Side-chain preferences of a nanobody against a TfoX domain protein

The surface this nanobody covered was made mostly of beta strands and their adjoining loops, with a helix at its margin. It belonged to a TfoX domain protein from Hyphomicrobiales, and it offered hydrophobic side chains, an acidic residue and stretches of backbone free to form hydrogen bonds. All structures and outcomes described here were computed, and none was confirmed by experiment.

Target sequence: MDEDTIADLFSAFGPVRTRRMFGGRGLYADGLMFAIEVGGTLYLKADADHAALLESRGSVPFSYLAKGAVRTMTGFWSVPEAALDDGDDLAVLARRSLALARAAAAQKPVKKTAARPKKKTPRG

Starting nanobody sequence: QVQLVESGGGLVQAGGSLRLSCAASGSTSRIPMTGWYRQAPGKQRELVAAIMNHGIIDYADSVKGRFTISRGNAKNTVYLQMNSLSVEDTAVYYCAAFVVNPRRLSRDPNNPDYWGQGTQVTVSS

Residues are numbered sequentially along each chain, not by an antibody scheme. At the start, the binder's CDR1 touched target E55, V60, S63 and V70, CDR2 covered target V38 and F62 through L65, and CDR3 met target P61 and ran along the stretch from G68 to T72. Each mutant was made from the best design so far, the incumbent, and compared with it.

M52H replaced a CDR2 methionine that rested against target S63 and Y64. This variant was predicted to engage the target less strongly than the incumbent, and it was dropped. No reliable pose emerged, so the histidine's contacts were unknown. A flexible, nonpolar methionine may have fitted beside the tyrosine in a way that a stiffer, more polar ring could not.

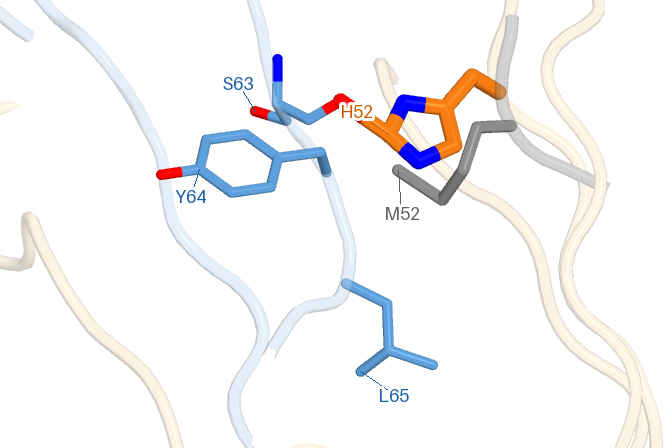
M52H is shown near target S63, Y64 and L65, with the old side chain in gray, the new one in orange and target residues in blue. Each close-up shows one of several predicted models, with close polar atoms joined by dashes; some don't hold up in repeat predictions, and the text doesn't count them.

L105H changed a CDR3 leucine whose backbone was hydrogen-bonded to that of target T72. Predicted binding trailed that of the incumbent, which stayed in place. The mutant could not be placed on the target with confidence. Histidine can make the same backbone bond, so the trouble presumably lay in its side chain, perhaps in its polarity.

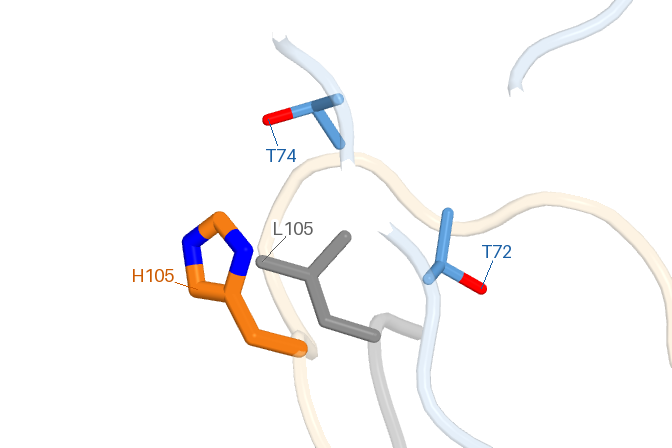
L105H is shown with target T72 and T74.

R107M removed the charge from a CDR3 residue that paired, backbone to backbone, with target V70. The computed binding outlook was negative, and arginine stayed. The modelled complex was too uncertain to read, and the original main-chain contact did not explain why the side chain should matter.

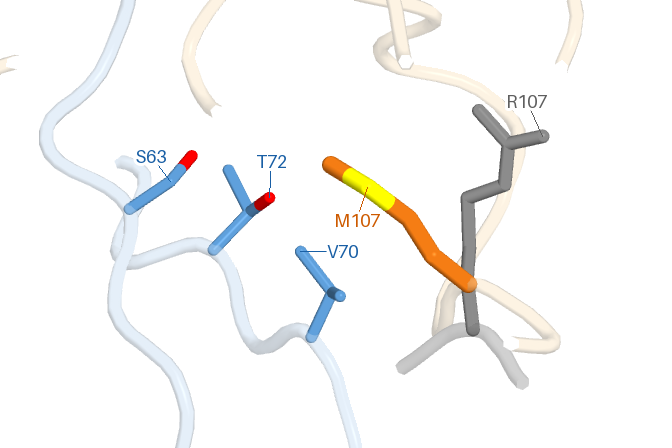
R107M, laid onto the earlier design's pose, is shown with target S63, V70 and T72.

R107L put a branched hydrophobic residue at the same position opposite target V70. With it, the binder was predicted to hold the target less firmly, so the starting design remained the incumbent. Again there was no trustworthy pose. Arginine may have helped the loop in this particular background, but nothing showed that the target needed its charge.

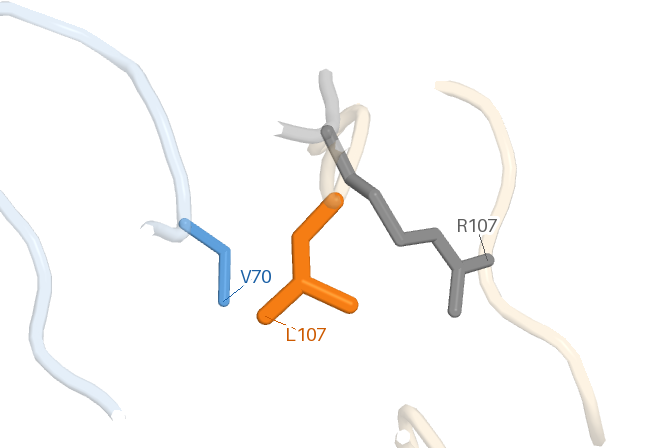
R107L, superposed on the earlier design's pose, is shown beside target V70.

P102L replaced a CDR3 proline that had no consistent contact with the target. The variant was predicted to bind far more strongly, and it became the incumbent. The new leucine lay against target W77, and binder L105 gained a contact with target T74. A tryptophan ring offers a broad surface for an aliphatic side chain, and covering it was a likely source of the gain. Releasing proline's backbone constraint may also have let the loop settle closer.

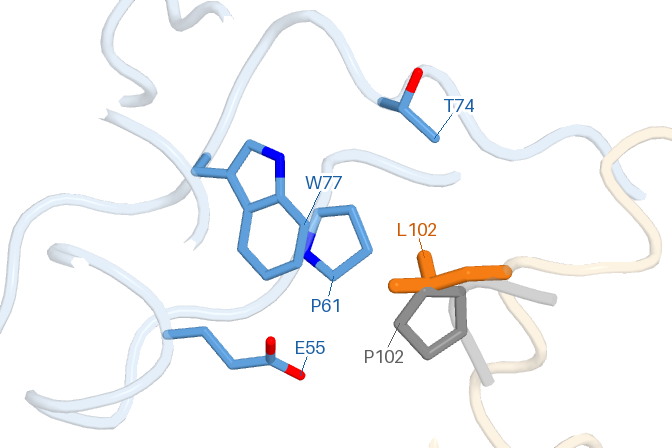
P102L is shown with target E55, P61, T74 and W77.

R30Y exchanged the CDR1 arginine that formed a salt bridge with target E55. In the prediction, this variant engaged the target less strongly than the incumbent and was set aside. The tyrosine leaned on target V60, and the bridge was gone. Nonpolar contact there apparently did not repay the loss of a charge partner for the glutamate.

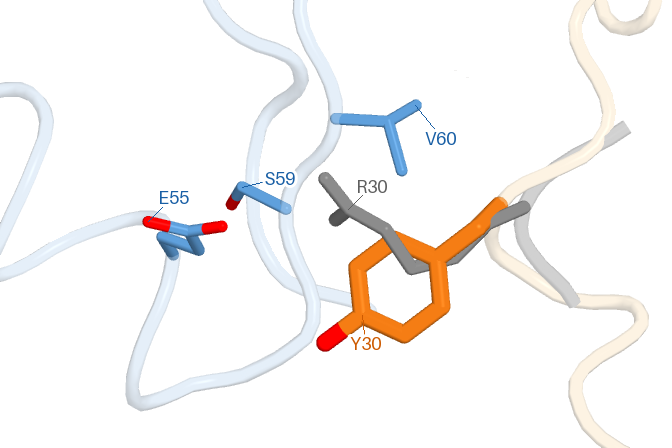
R30Y is shown with target E55, S59 and V60.

L102K/R107I altered both the leucine on target W77 and the arginine paired with the backbone of target V70. Computed binding fell far behind that of the incumbent, and neither substitution was kept. No dependable pose was obtained. Putting a charge where leucine had covered the tryptophan was a plausible cost, but the loss could not be assigned to either substitution alone.

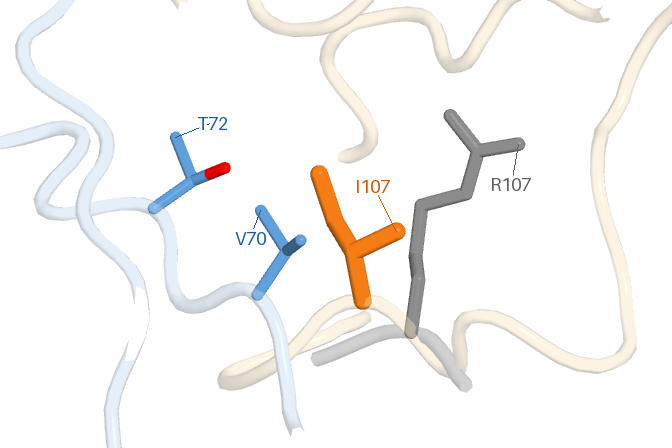
R107I from the double mutant is shown with target V70 and T72.

F98K replaced the phenylalanine near the start of CDR3 that pressed against target V70. The predicted outlook was strongly negative, and the incumbent stood. The lysine's contacts could not be established because the pose was uncertain. A valine offers nothing to offset the desolvation of a charged group, and the aromatic ring may also have supported the binder's own loop.

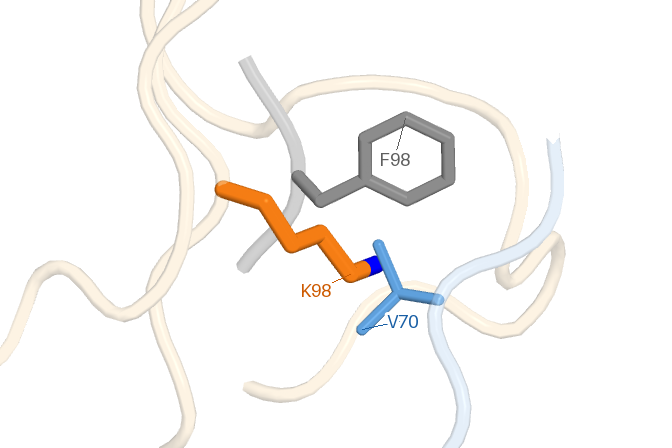
F98K is shown beside target V70.

S106T/P109V changed a CDR3 serine that hydrogen-bonded to target R71 and a proline that touched target L65, G68 and A69. With this pair, the binder was predicted to hold the target more firmly, and both substitutions joined P102L in the incumbent. T106 lay against R71 in place of the hydrogen bond. V109 still touched L65 and G68, no longer met A69, and formed a backbone hydrogen bond with G68, while binder M33 lost its contact with target V70. Valine has the amide hydrogen that proline lacks, which could account for the new bond, although neither substitution was tested alone.

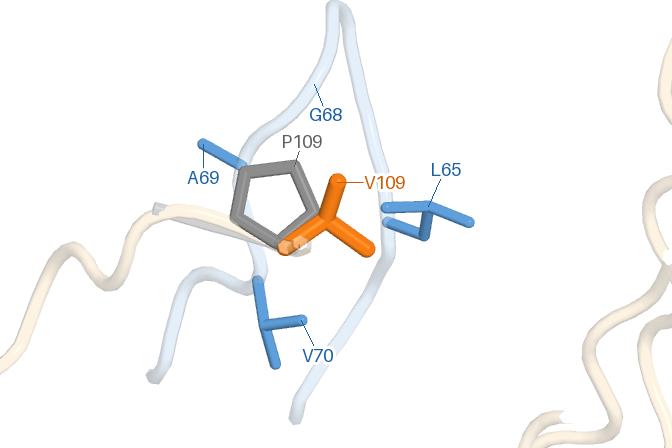
P109V from the double mutant is shown with target L65, G68, A69 and V70.

P32L replaced a CDR1 proline that sat against target S63. The variant was expected to bind more strongly, and it was carried forward as the incumbent. Leucine kept the S63 contact and reached target V60, which binder V100 now touched as well. The longer side chain seemed to complete a small hydrophobic cluster in which CDR1 and CDR3 shared the same target valine.

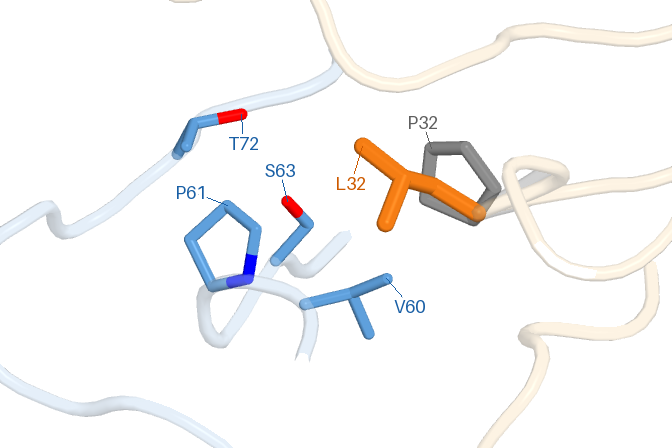
P32L is shown with target V60, P61, S63 and T72.

T106I took the hydroxyl away from the CDR3 residue lying against target R71. This variant engaged the modelled target about as strongly as the incumbent did, so threonine was retained. Isoleucine made the same contact. Both residues are beta-branched, and either could presumably rest along the arginine side chain with little need for a polar group.

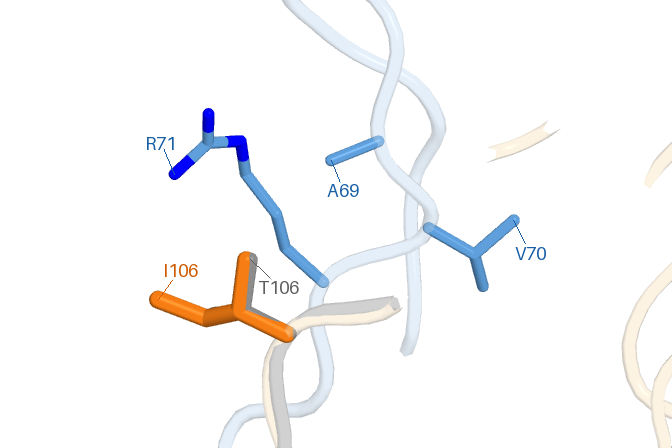
T106I is shown with target A69, V70 and R71.

R30G/V100L removed the arginine bridging to target E55 and enlarged the valine that touched target V60 and P61. Predicted binding trailed that of the incumbent, and the pair was discarded. G30 made no lasting contact and L100 kept only P61, although binder I56 picked up contacts with target V38 and G39. Losing the salt bridge was a likely cost, in line with R30Y, but the larger residue at position 100 may also have disturbed the cluster around V60.

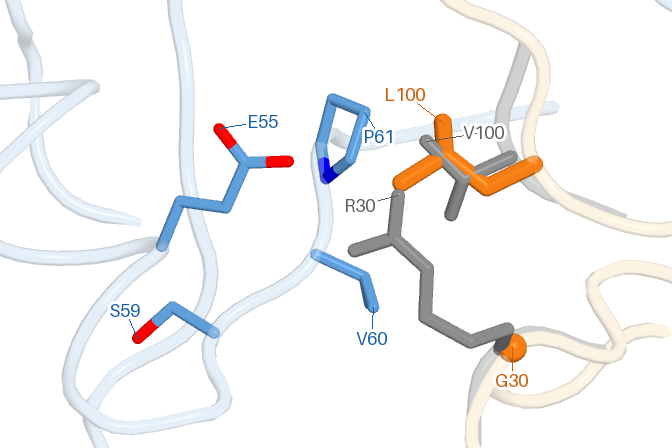
R30G/V100L is shown with target E55, S59, V60 and P61.

L105I moved the branch point of a side chain that by now touched target T72 and T74, beside its backbone bond to T72. The computed outlook was neutral, and leucine stayed. Isoleucine preserved the bond and the packing against T72 but let go of T74, which suggested that the T74 contact contributed little.

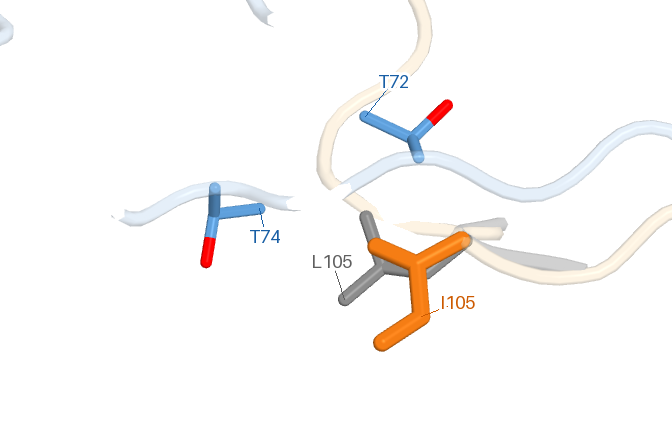
L105I is shown with target T72 and T74.

L102I/L105P changed the leucine on target W77 together with the leucine on target T72 and T74. With both substitutions, the binder was predicted to hold the target about as firmly as before, and the incumbent was unchanged. I102 touched both W77 and T74, while P105 kept only the backbone bond to T72. Proline has no amide hydrogen to donate, so that bond presumably used its carbonyl. Either both changes were tolerated or their effects offset each other.

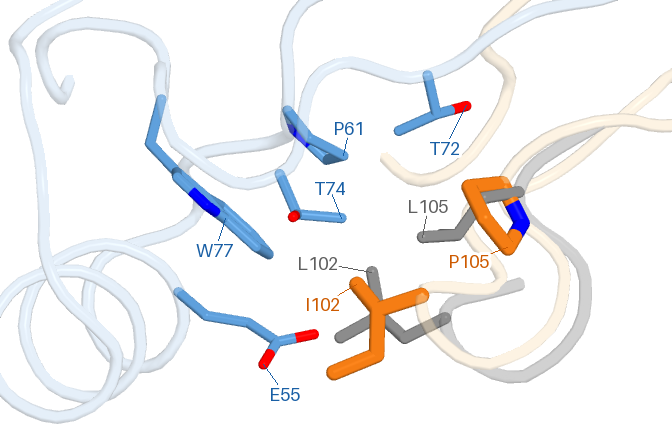
L102I/L105P is shown with target E55, P61, T72, T74 and W77.

L32G stripped away the CDR1 side chain that spanned target V60 and S63. The variant was predicted to bind less strongly and was not kept. Glycine had no stable contact with the target, and binder V100 lost touch with V60 too. This mirrored P32L and supported the idea that leucine helped through its bulk, since merely being rid of proline was not enough.

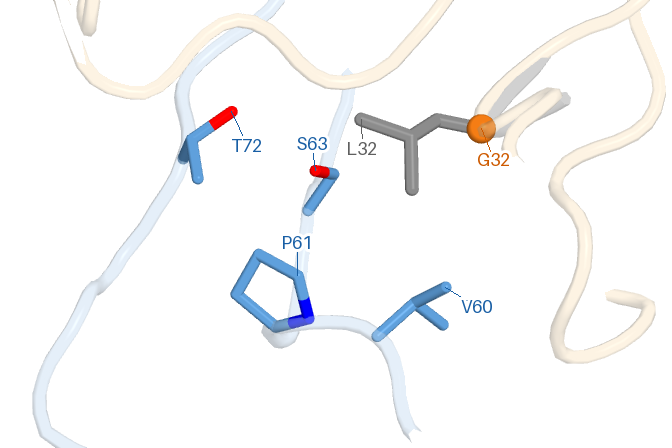
L32G is shown with target V60, P61, S63 and T72.

R107V placed a short, beta-branched residue where arginine paired with the backbone of target V70. In the prediction, it engaged the target about as strongly as the incumbent, which kept its arginine. The backbone bond persisted, and binder M33 gained a contact with target L65. The charge thus appeared dispensable here. Valine's liking for extended backbone might explain the contrast with methionine and leucine, but so might the improved interface around it, since those two were tested in the starting design.

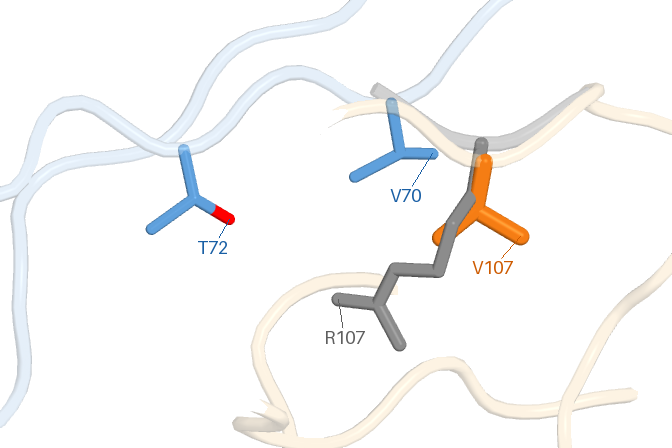
R107V is shown with target V70 and T72.

S29I enlarged a CDR1 serine that only grazed target V60. Predicted binding resembled that of the incumbent, and serine was retained. The isoleucine reached target G58, but a contact at the rim of the site probably buried too little surface to matter.

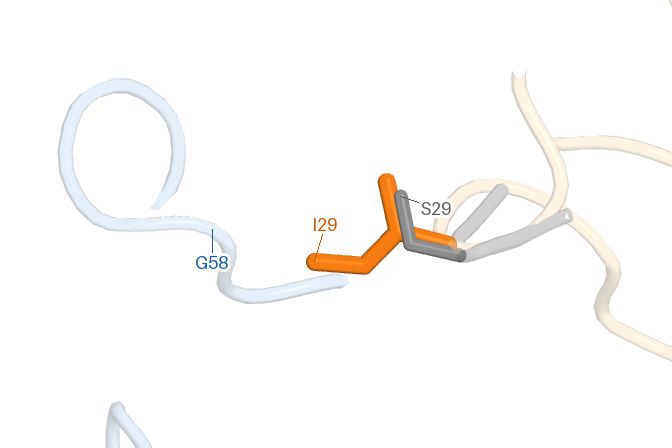
S29I is shown beside target G58.

L105F put an aromatic ring in place of the leucine that touched target T72 and T74 and shared a backbone bond with T72. The modelled outlook was neutral, and the incumbent stood. Phenylalanine kept the bond and the T74 contact while giving up the packing against T72. The exact shape of a nonpolar side chain seemed to matter little at this position.

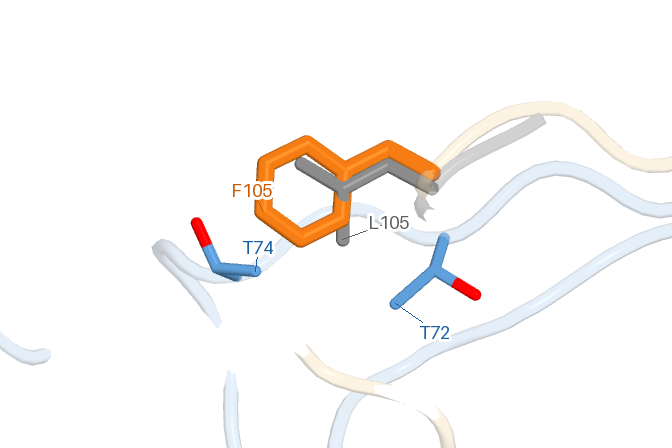
L105F is shown with target T72 and T74.

The best design overall was P32L/P102L/S106T/P109V. It was predicted to bind far better than the start, and its interface was modelled with confidence.

Final nanobody sequence: QVQLVESGGGLVQAGGSLRLSCAASGSTSRILMTGWYRQAPGKQRELVAAIMNHGIIDYADSVKGRFTISRGNAKNTVYLQMNSLSVEDTAVYYCAAFVVNLRRLTRDVNNPDYWGQGTQVTVSS

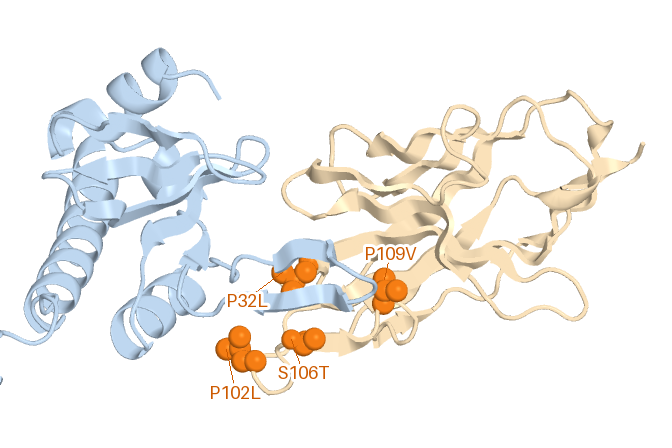
The whole final complex is shown with the target in pale blue, the binder in pale orange and the side chains that differ from the start as orange spheres.

Taken together, the predictions favored a binder that paired its CDR3 backbone with the target and covered the neighboring hydrophobic side chains. Binder positions 105, 107 and 109 bonded to the main chain of target T72, V70 and G68, respectively. Position 105 accepted several nonpolar shapes, 107 accepted arginine or valine in the improved background, and valine at 109 was favored together with threonine at 106, where isoleucine served equally well. The clearest side-chain preferences were for an aliphatic residue at 102 against target W77, leucine at 32 joining binder V100 on target V60, and arginine at 30 opposite target E55. Binder F98 on target V70 and binder M52 on target S63 and Y64 were worth keeping, while binder H54 and D58 also sat in the interface but were never varied.

The predictions disfavored histidine at 52 or 105, lysine at 98, glycine at 32 and changes that broke the salt bridge from position 30. They also went against methionine or leucine at 107 in the starting design, and strongly against the L102K/R107I pair. Extra hydrophobic bulk at 29, 105 or 106 brought no predicted gain, so it was best spent where it could cover target W77 and V60.